Antibody design against a polymerase nucleotidyl transferase domain-containing protein

Target sequence (residues unprefixed): MNIQKKSSNFIQQRLKLSPIDITNICEQWKIKKMSLFGSILREDFNHNSDIDILIQFAPYARQGLLTLAKLKHHLEDMTQRSVDIVVQESVENSENWIRKEEILNTAQIIYEQR

Starting Fv (heavy chain H: and light chain L:, each numbered sequentially): VH: EVQLQESGAELMKPGASVKISCKATGYTVTDYRLEWIKQRPGHSLEWIGEIYPYFNNTYYNEKVKGKVTFTADASSNTAYMQLSSLTSEDSAVYYCARRVFGLDYWGQGTTLTVSS VL: DIELTQSPATLSVTPGDSVSLSCRASQSIKDKLHWYQQKSHESPRLLIKYTSELQSGIPSRFSGSGSGTDFTLSINSVETEDFGVYFCQQSPKQPRTFGGGTKLDIK

Predicted complex (target, then binder):
């Protein structure tokens, strides 16, 4: 059973993905949790801004460089913006604690499987 | 079970307006993008535009700006395309199609004939 | 606008033959290319999305390949129900243009 997290209206308008779009993407790519971070959450977001997405895959999900590239391309096609995907495990294991704290403390959950 | 049912064939005079409907069953029309496609005899498929009712967004091919208007009605689960100031160039089959990673379900098509 | 050029315009084959249909984009569209089949007097049907992802319910004799500007739809061992017109469509740039189509005819 999937639990969708409620996002604020201005974030949904910036993202241009309905709750159903988000659910479909997360089910197809076996995503346990999807969060937004970066400028999409701030006032400096504009028509040139990228969408920064933090993803945690389900424990049994197959991961790979091709899977991330395909997911990136699907999301870019649907949002009509450049998308930067960061895997949560990569951030948690990072030696760059400034970036780690910045991302993990500001990320806003938009989808979480229970 | 997903189906898109379009309104019936139309015979119109130049200068008139027409509204083609696309009723969705098996899903909620306001949750998904829906595109409108034109096919003239002897021509390929032409993208007219897209409505994303969840966000109340519409996108039109520049070639049809001012001629075409998309709407959707949640209570009837139906999308609409209105064409105005009809000319013979508007004679075609018009499709509605749902977009999820491609156009996965299509209406049966509405034949529009514009003649004097 | 991104132009999609399909070739050949018509392809005449015997059931059992294998064929390849070409779609070339005027600029890179990465993998954002989709294939549709339209049989006589019917609506188009989605076959392949994002270059190579087979749509649910489509026979495995259909496959897609390519990237950037050059894309191919392949049909391994054509069956009688496969005759019709095949269109490619790009999605990254509006208007989301279609190719001119390739008609697959029985010989």
């Amino acid at each position: 059973m999937n639990i969708q997290k409620k996002s604020s209206n201005f974030i949904q308008q910036r993202l241009k993905l309905s709750p159903i779009d988000i659910t479909n993407i997360c089910e197809q790519w076996k995503i346990k949790k999807m969060s937004l971070f970066g400028s999409i959450l701030r006032e400096d977001f504009n028509h040139n801004s990228d969408i920064d997405i933090l993803i945690q895959f389900a424990p049994y999900a197959r991961q790979g460089l091709l899977t991330l590239a395909k997911l990136k391309h699907h999301l870019e096609d649907m949002t009509q913006r450049s998308v930067d995907i960061v895997v949560q495990e990569s951030v948690e294991n990072s030696e760059n604690w400034i970036r780690k704290e910045e991302i993990l403390n500001t990320a806003q959950i938009i989808y979480e499987q229970r | 079970e997903v189906q898109l049912q379009e309104s019936g064939a139309e015979l119109m005079k130049p200068g008139a307006s027409v509204k083609i409907s696309c009723k969705a069953t098996g899903y909620t029309v306001t949750d998904y993008r829906l595109e409108w496609i034109k096919q003239r005899p002897g021509h390929s498929l032409e993208w007219i535009g897209e409505i994303y009712p969840y966000f109340n967004n519409t996108y039109y091919n520049e070639k049809v700006k001012g001629k075409v208007t998309f709407t959707a009605d949640a209570s009837s689960n139906t999308a609409y395309m209105q064409l105005s100031s009809l000319t013979s160039e508007d004679s075609a089959v018009y499709y509605c199609a749902r977009r999820v990673f491609g156009l996965d379900y299509w209406g049966q098509g509405t034949t529009l004939t514009v003649s004097s | 606008d991104i132009e999609l050029t399909q070739s050949p315009a018509t392809l005449s084959v015997t059931p059992g033959d294998s064929v390849s249909l070409s779609c070339r984009a005027s600029q890179s569209i990465k993998d954002k290319l989709h294939w549709y089949q339209q049989k006589s007097h019917e609506s188009p049907r989605l076959l392949i999305k994002y270059t190579s992802e087979l749509q649910s319910g489509i026979p495995s004799r259909f496959s897609g390949s390519g990237s950037g500007t050059d894309f191919t739809l392949s049909i391994n061992s054509v069956e009688t129900e496969d005759f019709g017109v095949y269109f490619c469509q790009q999605s990254p740039k509006q208007p989301r243009t279609f190719g001119g189509g390739t008609k697959l005819d029985i010989k």

All structures and binding effects here are computed, not measured.

1. Problem: What is the effect of aspartate in place of L:Glu53, in CDR-L2? Solution: The swap is predicted to be very harmful. Glutamate forms a salt bridge with target Lys70 and a hydrogen bond with His74, while aspartate holds no lasting contact, and three heavy-chain contacts also disappear. The charge is the same, so the shorter side chain probably lacks the reach. The starting design remains the parent, the best design so far.

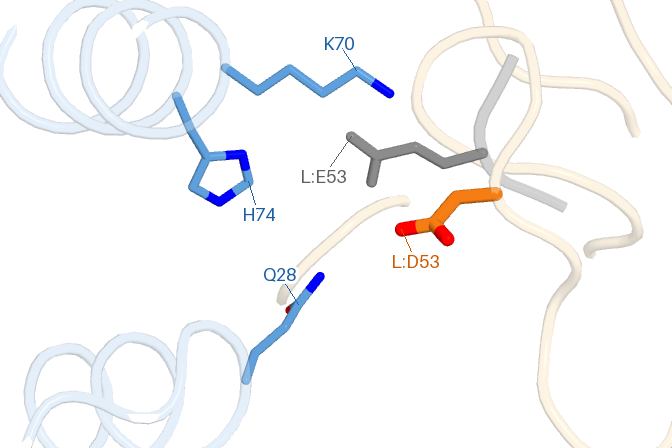
Aspartate in place of L:Glu53, with the old side chain gray, the new one orange, and target Gln28, Lys70 and His74 blue. These views use one predicted model apiece and draw its polar contacts as dashes; the text follows the consensus of the predictions, so the two can differ.

2. Problem: How does isoleucine in place of L:Lys32, in CDR-L1, fare? Solution: The predicted effect is positive. Both residues rest against target His73 and Asp77, and isoleucine gives up a salt bridge to Glu76. A compact nonpolar side chain may suit this spot better than a flexible charged one, though the contacts alone do not explain the gain. This candidate becomes the parent.

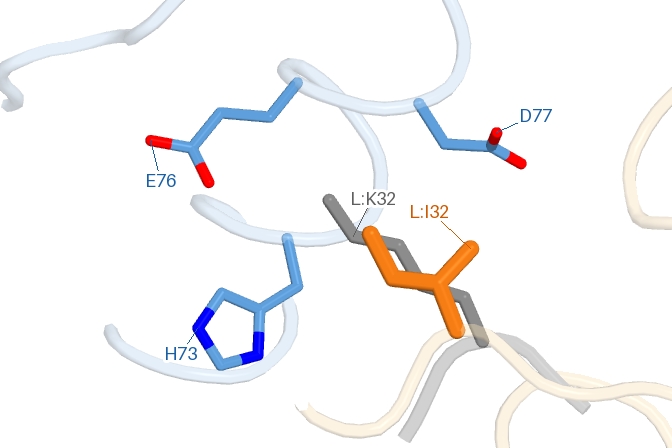
Isoleucine in place of L:Lys32, with target His73, Glu76 and Asp77.

3. Problem: What follows from aspartate in place of L:Ser52, in CDR-L2? Solution: Predicted binding is essentially unchanged. Serine only grazes target Lys70, whereas aspartate forms a salt bridge with it, and L:Tyr50 and L:Glu53 also gain bonds to that lysine. The cost of shedding water may offset these gains. The parent is kept.

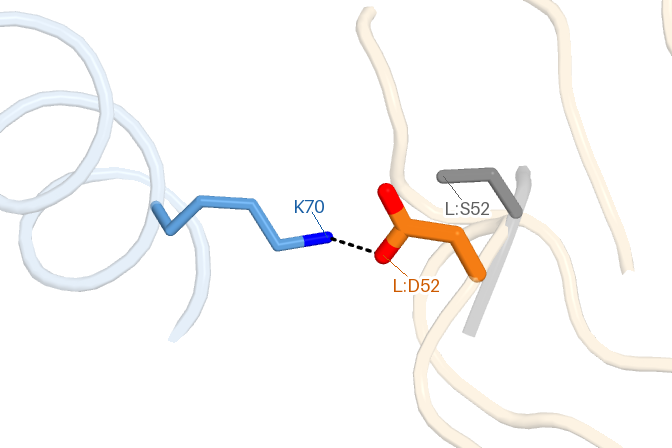
Aspartate in place of L:Ser52, with target Lys70.

4. Problem: Does phenylalanine in place of L:Gln94, in CDR-L3, matter? Solution: It is predicted to be harmless, but no help. The ring lies against target Gln80, which glutamine hardly reaches, and the heavy chain gains hydrogen bonds to Asn24 and Gln12. Covering polar Gln80 seems to offer little, and the swap is dropped.

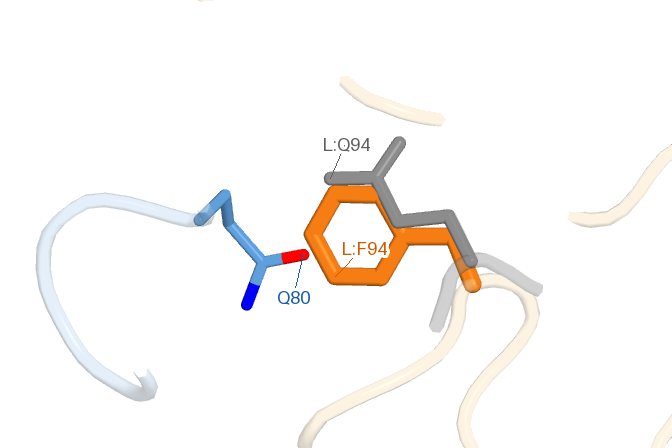
Phenylalanine in place of L:Gln94, with target Gln80.

5. Problem: What happens with aspartate in place of H:Asn57 (CDR-H2) and glutamate in place of L:Asp31 (CDR-L1)? Solution: The predicted effect is neutral. H:Asp57 turns a faint contact with target Lys16 into a salt bridge, and L:Glu31 preserves the hydrogen bond and packing with His73. Elsewhere, H:Phe101 gains contact with Gln28 and H:Tyr52 loses a hydrogen bond to Ser18, so the changes may cancel. Neither swap is kept.

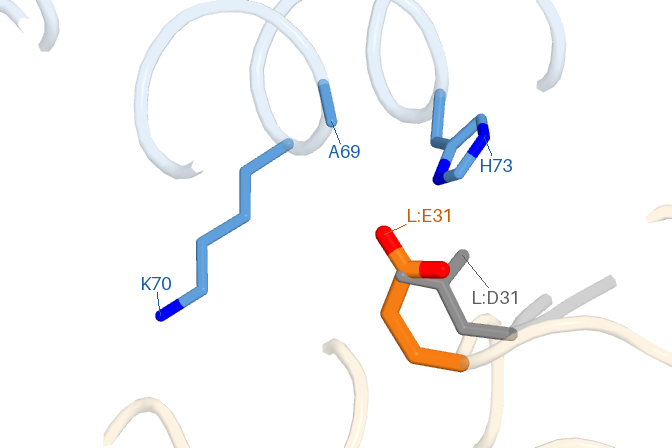
Glutamate in place of L:Asp31, with target Ala69, Lys70 and His73.

6. Problem: How does phenylalanine in place of L:Arg96, in CDR-L3, compare with the parent? Solution: The two are predicted to bind about equally. Arginine only brushes target Gln80, while the ring packs against it. As in candidate 4, extra contact here appears to be worth little. The parent stays.

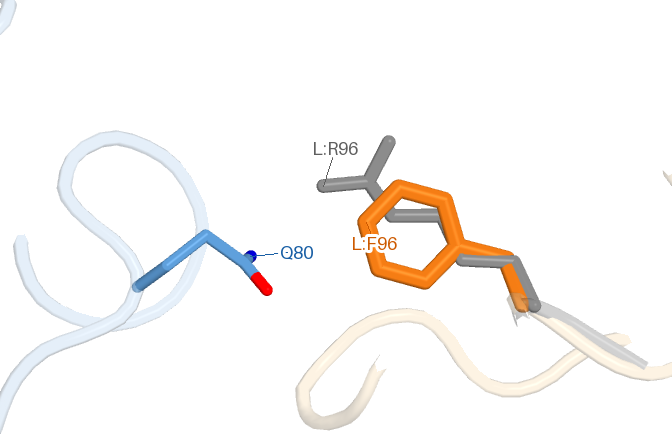
Phenylalanine in place of L:Arg96, with target Gln80.

7. Problem: What about glutamine in place of L:Arg96? Solution: This is predicted to be harmless, without benefit. The marginal contact with target Gln80 fades, H:Phe101 picks up Gln28, and H:Tyr52 drops a hydrogen bond to Ser18. The arginine's charge seems dispensable, but the parent is retained.

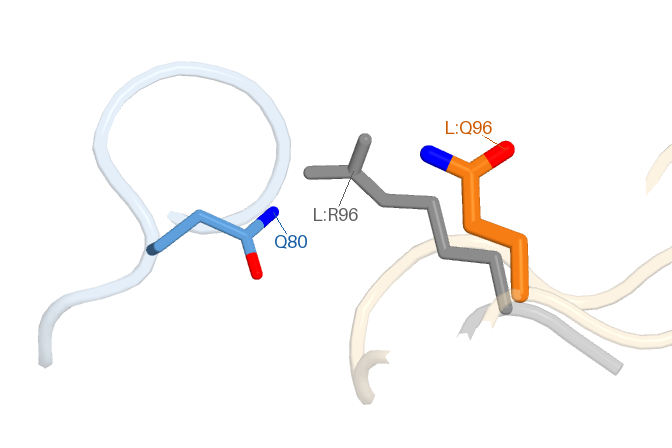
Glutamine in place of L:Arg96, with target Gln80.

8. Problem: What results from aspartate in place of H:Asn57 together with serine in place of L:Lys30 (CDR-L1)? Solution: No real change is predicted. H:Asp57 again pairs with target Lys16, and L:Arg96 gains a hydrogen bond to Gln80. Serine, however, loses lysine's salt bridge to Glu76 and most of its contact with His73. One ion pair may simply be traded for another. The parent stands.

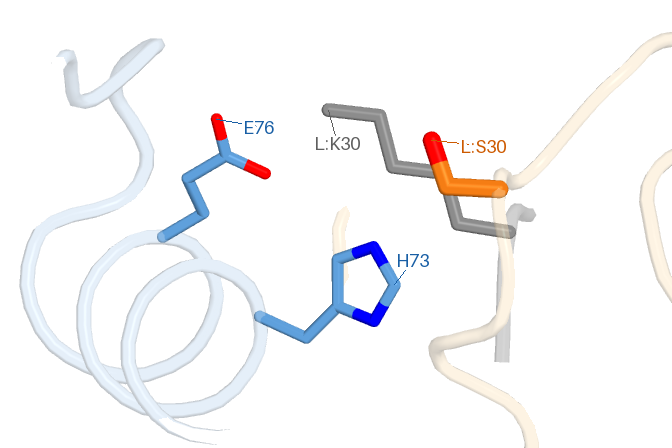
Serine in place of L:Lys30, with target His73 and Glu76.

9. Problem: How does a candidate fare with asparagine in place of H:Asp31 (CDR-H1) and glutamate in place of L:Ser91 (CDR-L3)? Solution: The predicted effect is negative. Asparagine still touches target Ile20 but loses the backbone hydrogen bond to Ser18. Glutamate forfeits serine's hydrogen bonds to Asp77 and Gln80 and sets a negative charge beside Asp77. Despite new contacts at Gln12 and Asn24, H:Arg33 and H:Tyr52 lose their bonds to the target backbone. Repulsion is a plausible cause, although neither swap is tested alone. Both are discarded.

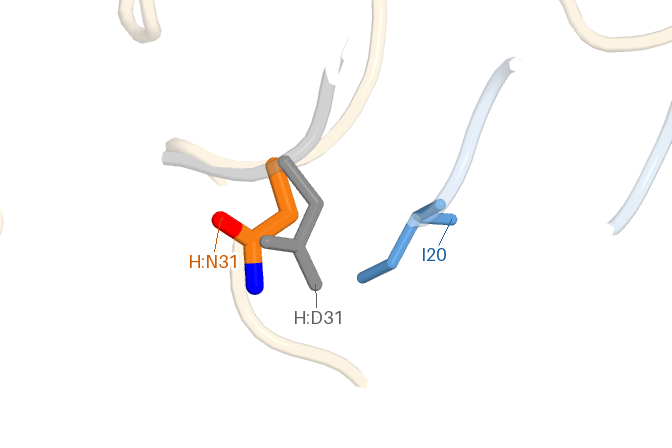
Asparagine in place of H:Asp31, with target Ile20.

10. Problem: What comes of aspartate in place of H:Asn57 plus leucine in place of H:Val100 (CDR-H3)? Solution: The pair is predicted to be helpful. Aspartate makes its salt bridge with target Lys16, and the longer leucine reaches Asn24, where valine has no stable partner. H:Tyr32 and H:Phe101 also engage Asn24, and H:Tyr54 gains a hydrogen bond to Gln12. The earlier neutral candidates with H:Asp57 hint that leucine matters, but none isolates either swap. Both are carried into the new parent.

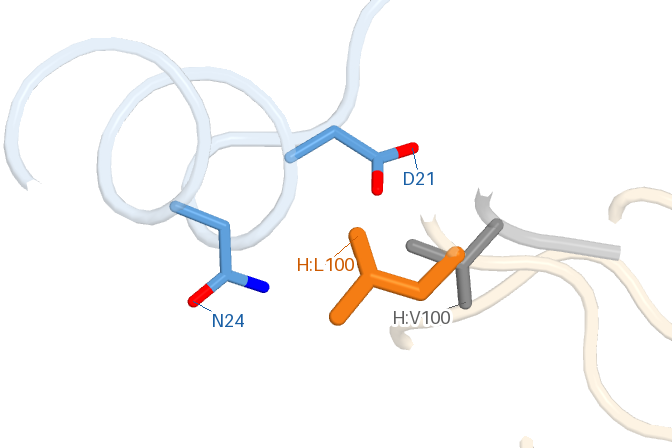
Leucine in place of H:Val100, with target Asp21 and Asn24.

11. Problem: What does aspartate in place of H:Tyr54, in CDR-H2, do? Solution: It is predicted to be harmful. Tyrosine hydrogen-bonds to target Gln12 and lies across Gln12, Ser18 and Pro19, whereas aspartate merely skims Gln13 and Ser18. Losing the ring's broad surface probably outweighs the added packing of H:Asp57 against Lys16. Tyrosine stays.

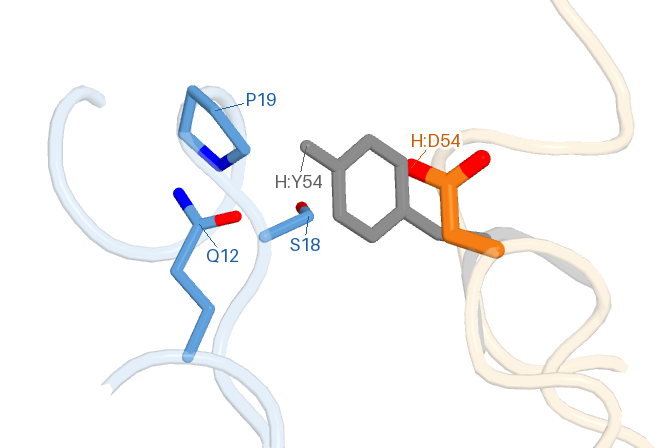
Aspartate in place of H:Tyr54, with target Gln12, Ser18 and Pro19.

12. Problem: What is the effect of tryptophan in place of H:Arg33, in CDR-H1? Solution: The predicted effect is strongly negative. Arginine forms a salt bridge with target Asp21, donates hydrogen bonds to the backbones of Lys16 and Met78, and leans on Met78. Tryptophan sustains none of this, and H:Tyr52 loses its hold on Ser18. A rigid, uncharged ring apparently cannot replace a charged group that bonds in several directions. The parent is unchanged.

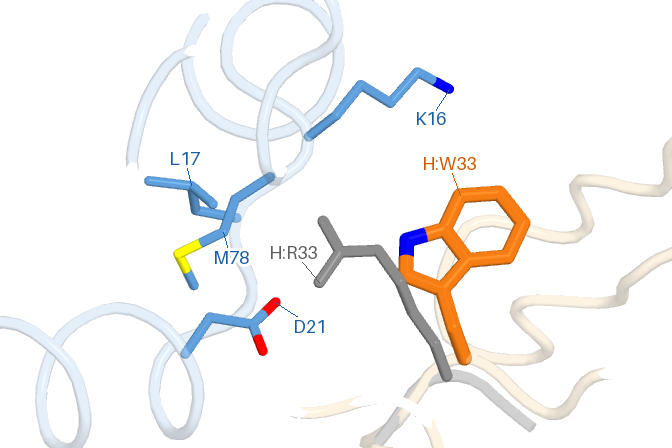
Tryptophan in place of H:Arg33, with target Lys16, Leu17, Asp21 and Met78.

13. Problem: How does isoleucine in place of L:Tyr50, in CDR-L2, fare? Solution: The swap is predicted to be harmful. Tyrosine sits against target His74 and Asp77 and hydrogen-bonds to the latter. Isoleucine, with neither ring nor hydroxyl, touches Trp29 instead. H:Phe101 also trades Met78 for Trp29, and L:Asp31 loses His73, suggesting a less favorable fit. The swap is rejected.

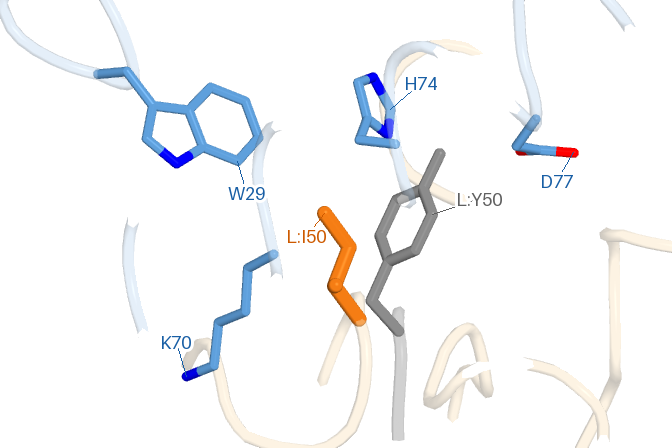
Isoleucine in place of L:Tyr50, with target Trp29, Lys70, His74 and Asp77.

14. Problem: What follows from asparagine in place of L:Arg96? Solution: The predicted effect is neutral. Arginine's glancing contacts with target Asp77 and Gln80 vanish, H:Arg99 gains a hydrogen bond to the Asp77 backbone, and L:Glu53 loses one to Gln28. This position again looks peripheral, and the parent is kept.

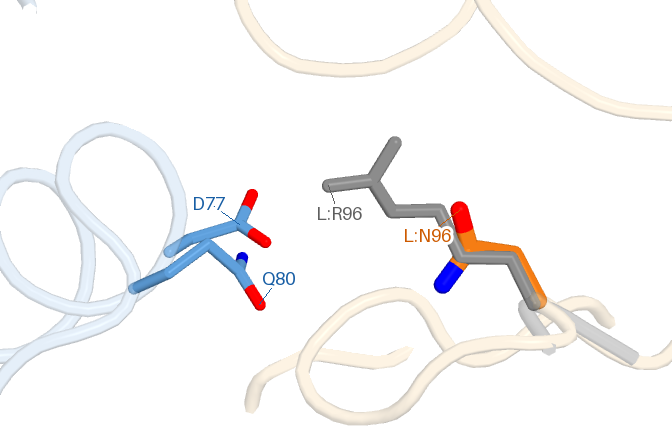
Asparagine in place of L:Arg96, with target Asp77 and Gln80.

15. Problem: What happens with glutamine in place of H:Tyr52 (CDR-H2) and histidine in place of L:Ile32? Solution: Together they are predicted to be harmful. Tyrosine packs against target Ser18 and hydrogen-bonds to its backbone and to Asp21, while glutamine only grazes Lys16. Histidine keeps isoleucine's contacts with His73 and Asp77, but other residues lose packing with Gln13, Asn24 and His73. The missing tyrosine is the likelier cause, though the swaps are not separated. Neither is kept.

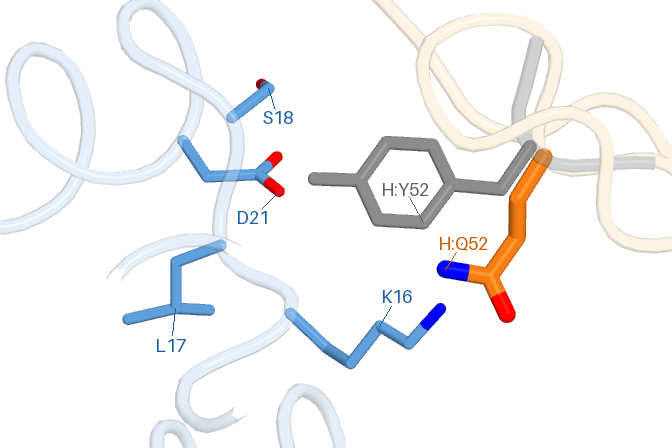
Glutamine in place of H:Tyr52, with target Lys16, Leu17, Ser18 and Asp21.

The best design is candidate 10, which carries L:Ile32, H:Asp57 and H:Leu100. It has a confidently modelled interface and is predicted to bind far better than the start.

Final sequence: VH: EVQLQESGAELMKPGASVKISCKATGYTVTDYRLEWIKQRPGHSLEWIGEIYPYFNDTYYNEKVKGKVTFTADASSNTAYMQLSSLTSEDSAVYYCARRLFGLDYWGQGTTLTVSS VL: DIELTQSPATLSVTPGDSVSLSCRASQSIKDILHWYQQKSHESPRLLIKYTSELQSGIPSRFSGSGSGTDFTLSINSVETEDFGVYFCQQSPKQPRTFGGGTKLDIK

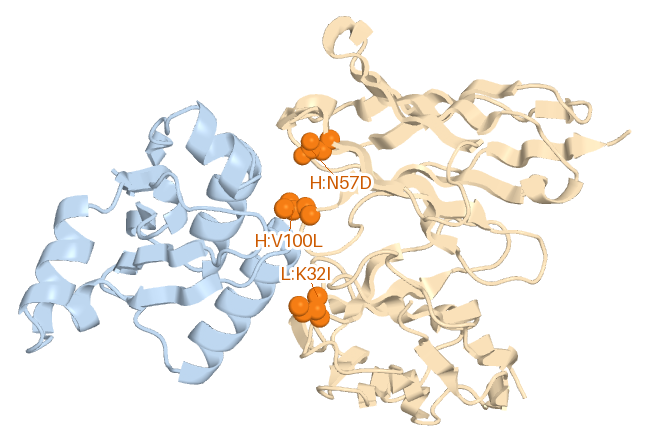
The whole final complex, with the target pale blue, the binder pale orange, and side chains that differ from the start as orange spheres.

Against this target, the predictions favor a heavy chain with H:Arg33 bonding to Asp21 and the target backbone, and with aromatic rings at H:Tyr52 and H:Tyr54 around Ser18. H:Phe55 and H:Phe101 also pack widely, though neither is varied. On the light chain, they favor a full-length acid at L:Glu53, a hydrogen-bonding ring at L:Tyr50, and nonpolar L:Ile32, all facing the helical stretch from Lys70 to Asp77. H:Asp57 near Lys16 and H:Leu100 against Asn24 are favored as a pair. Extra contacts with Gln80 or Lys70 bring no predicted gain. The predictions argue against shortening L:Glu53, replacing H:Arg33 with a bulky ring, removing these tyrosines and, probably, putting an acid beside Asp77 in place of L:Ser91.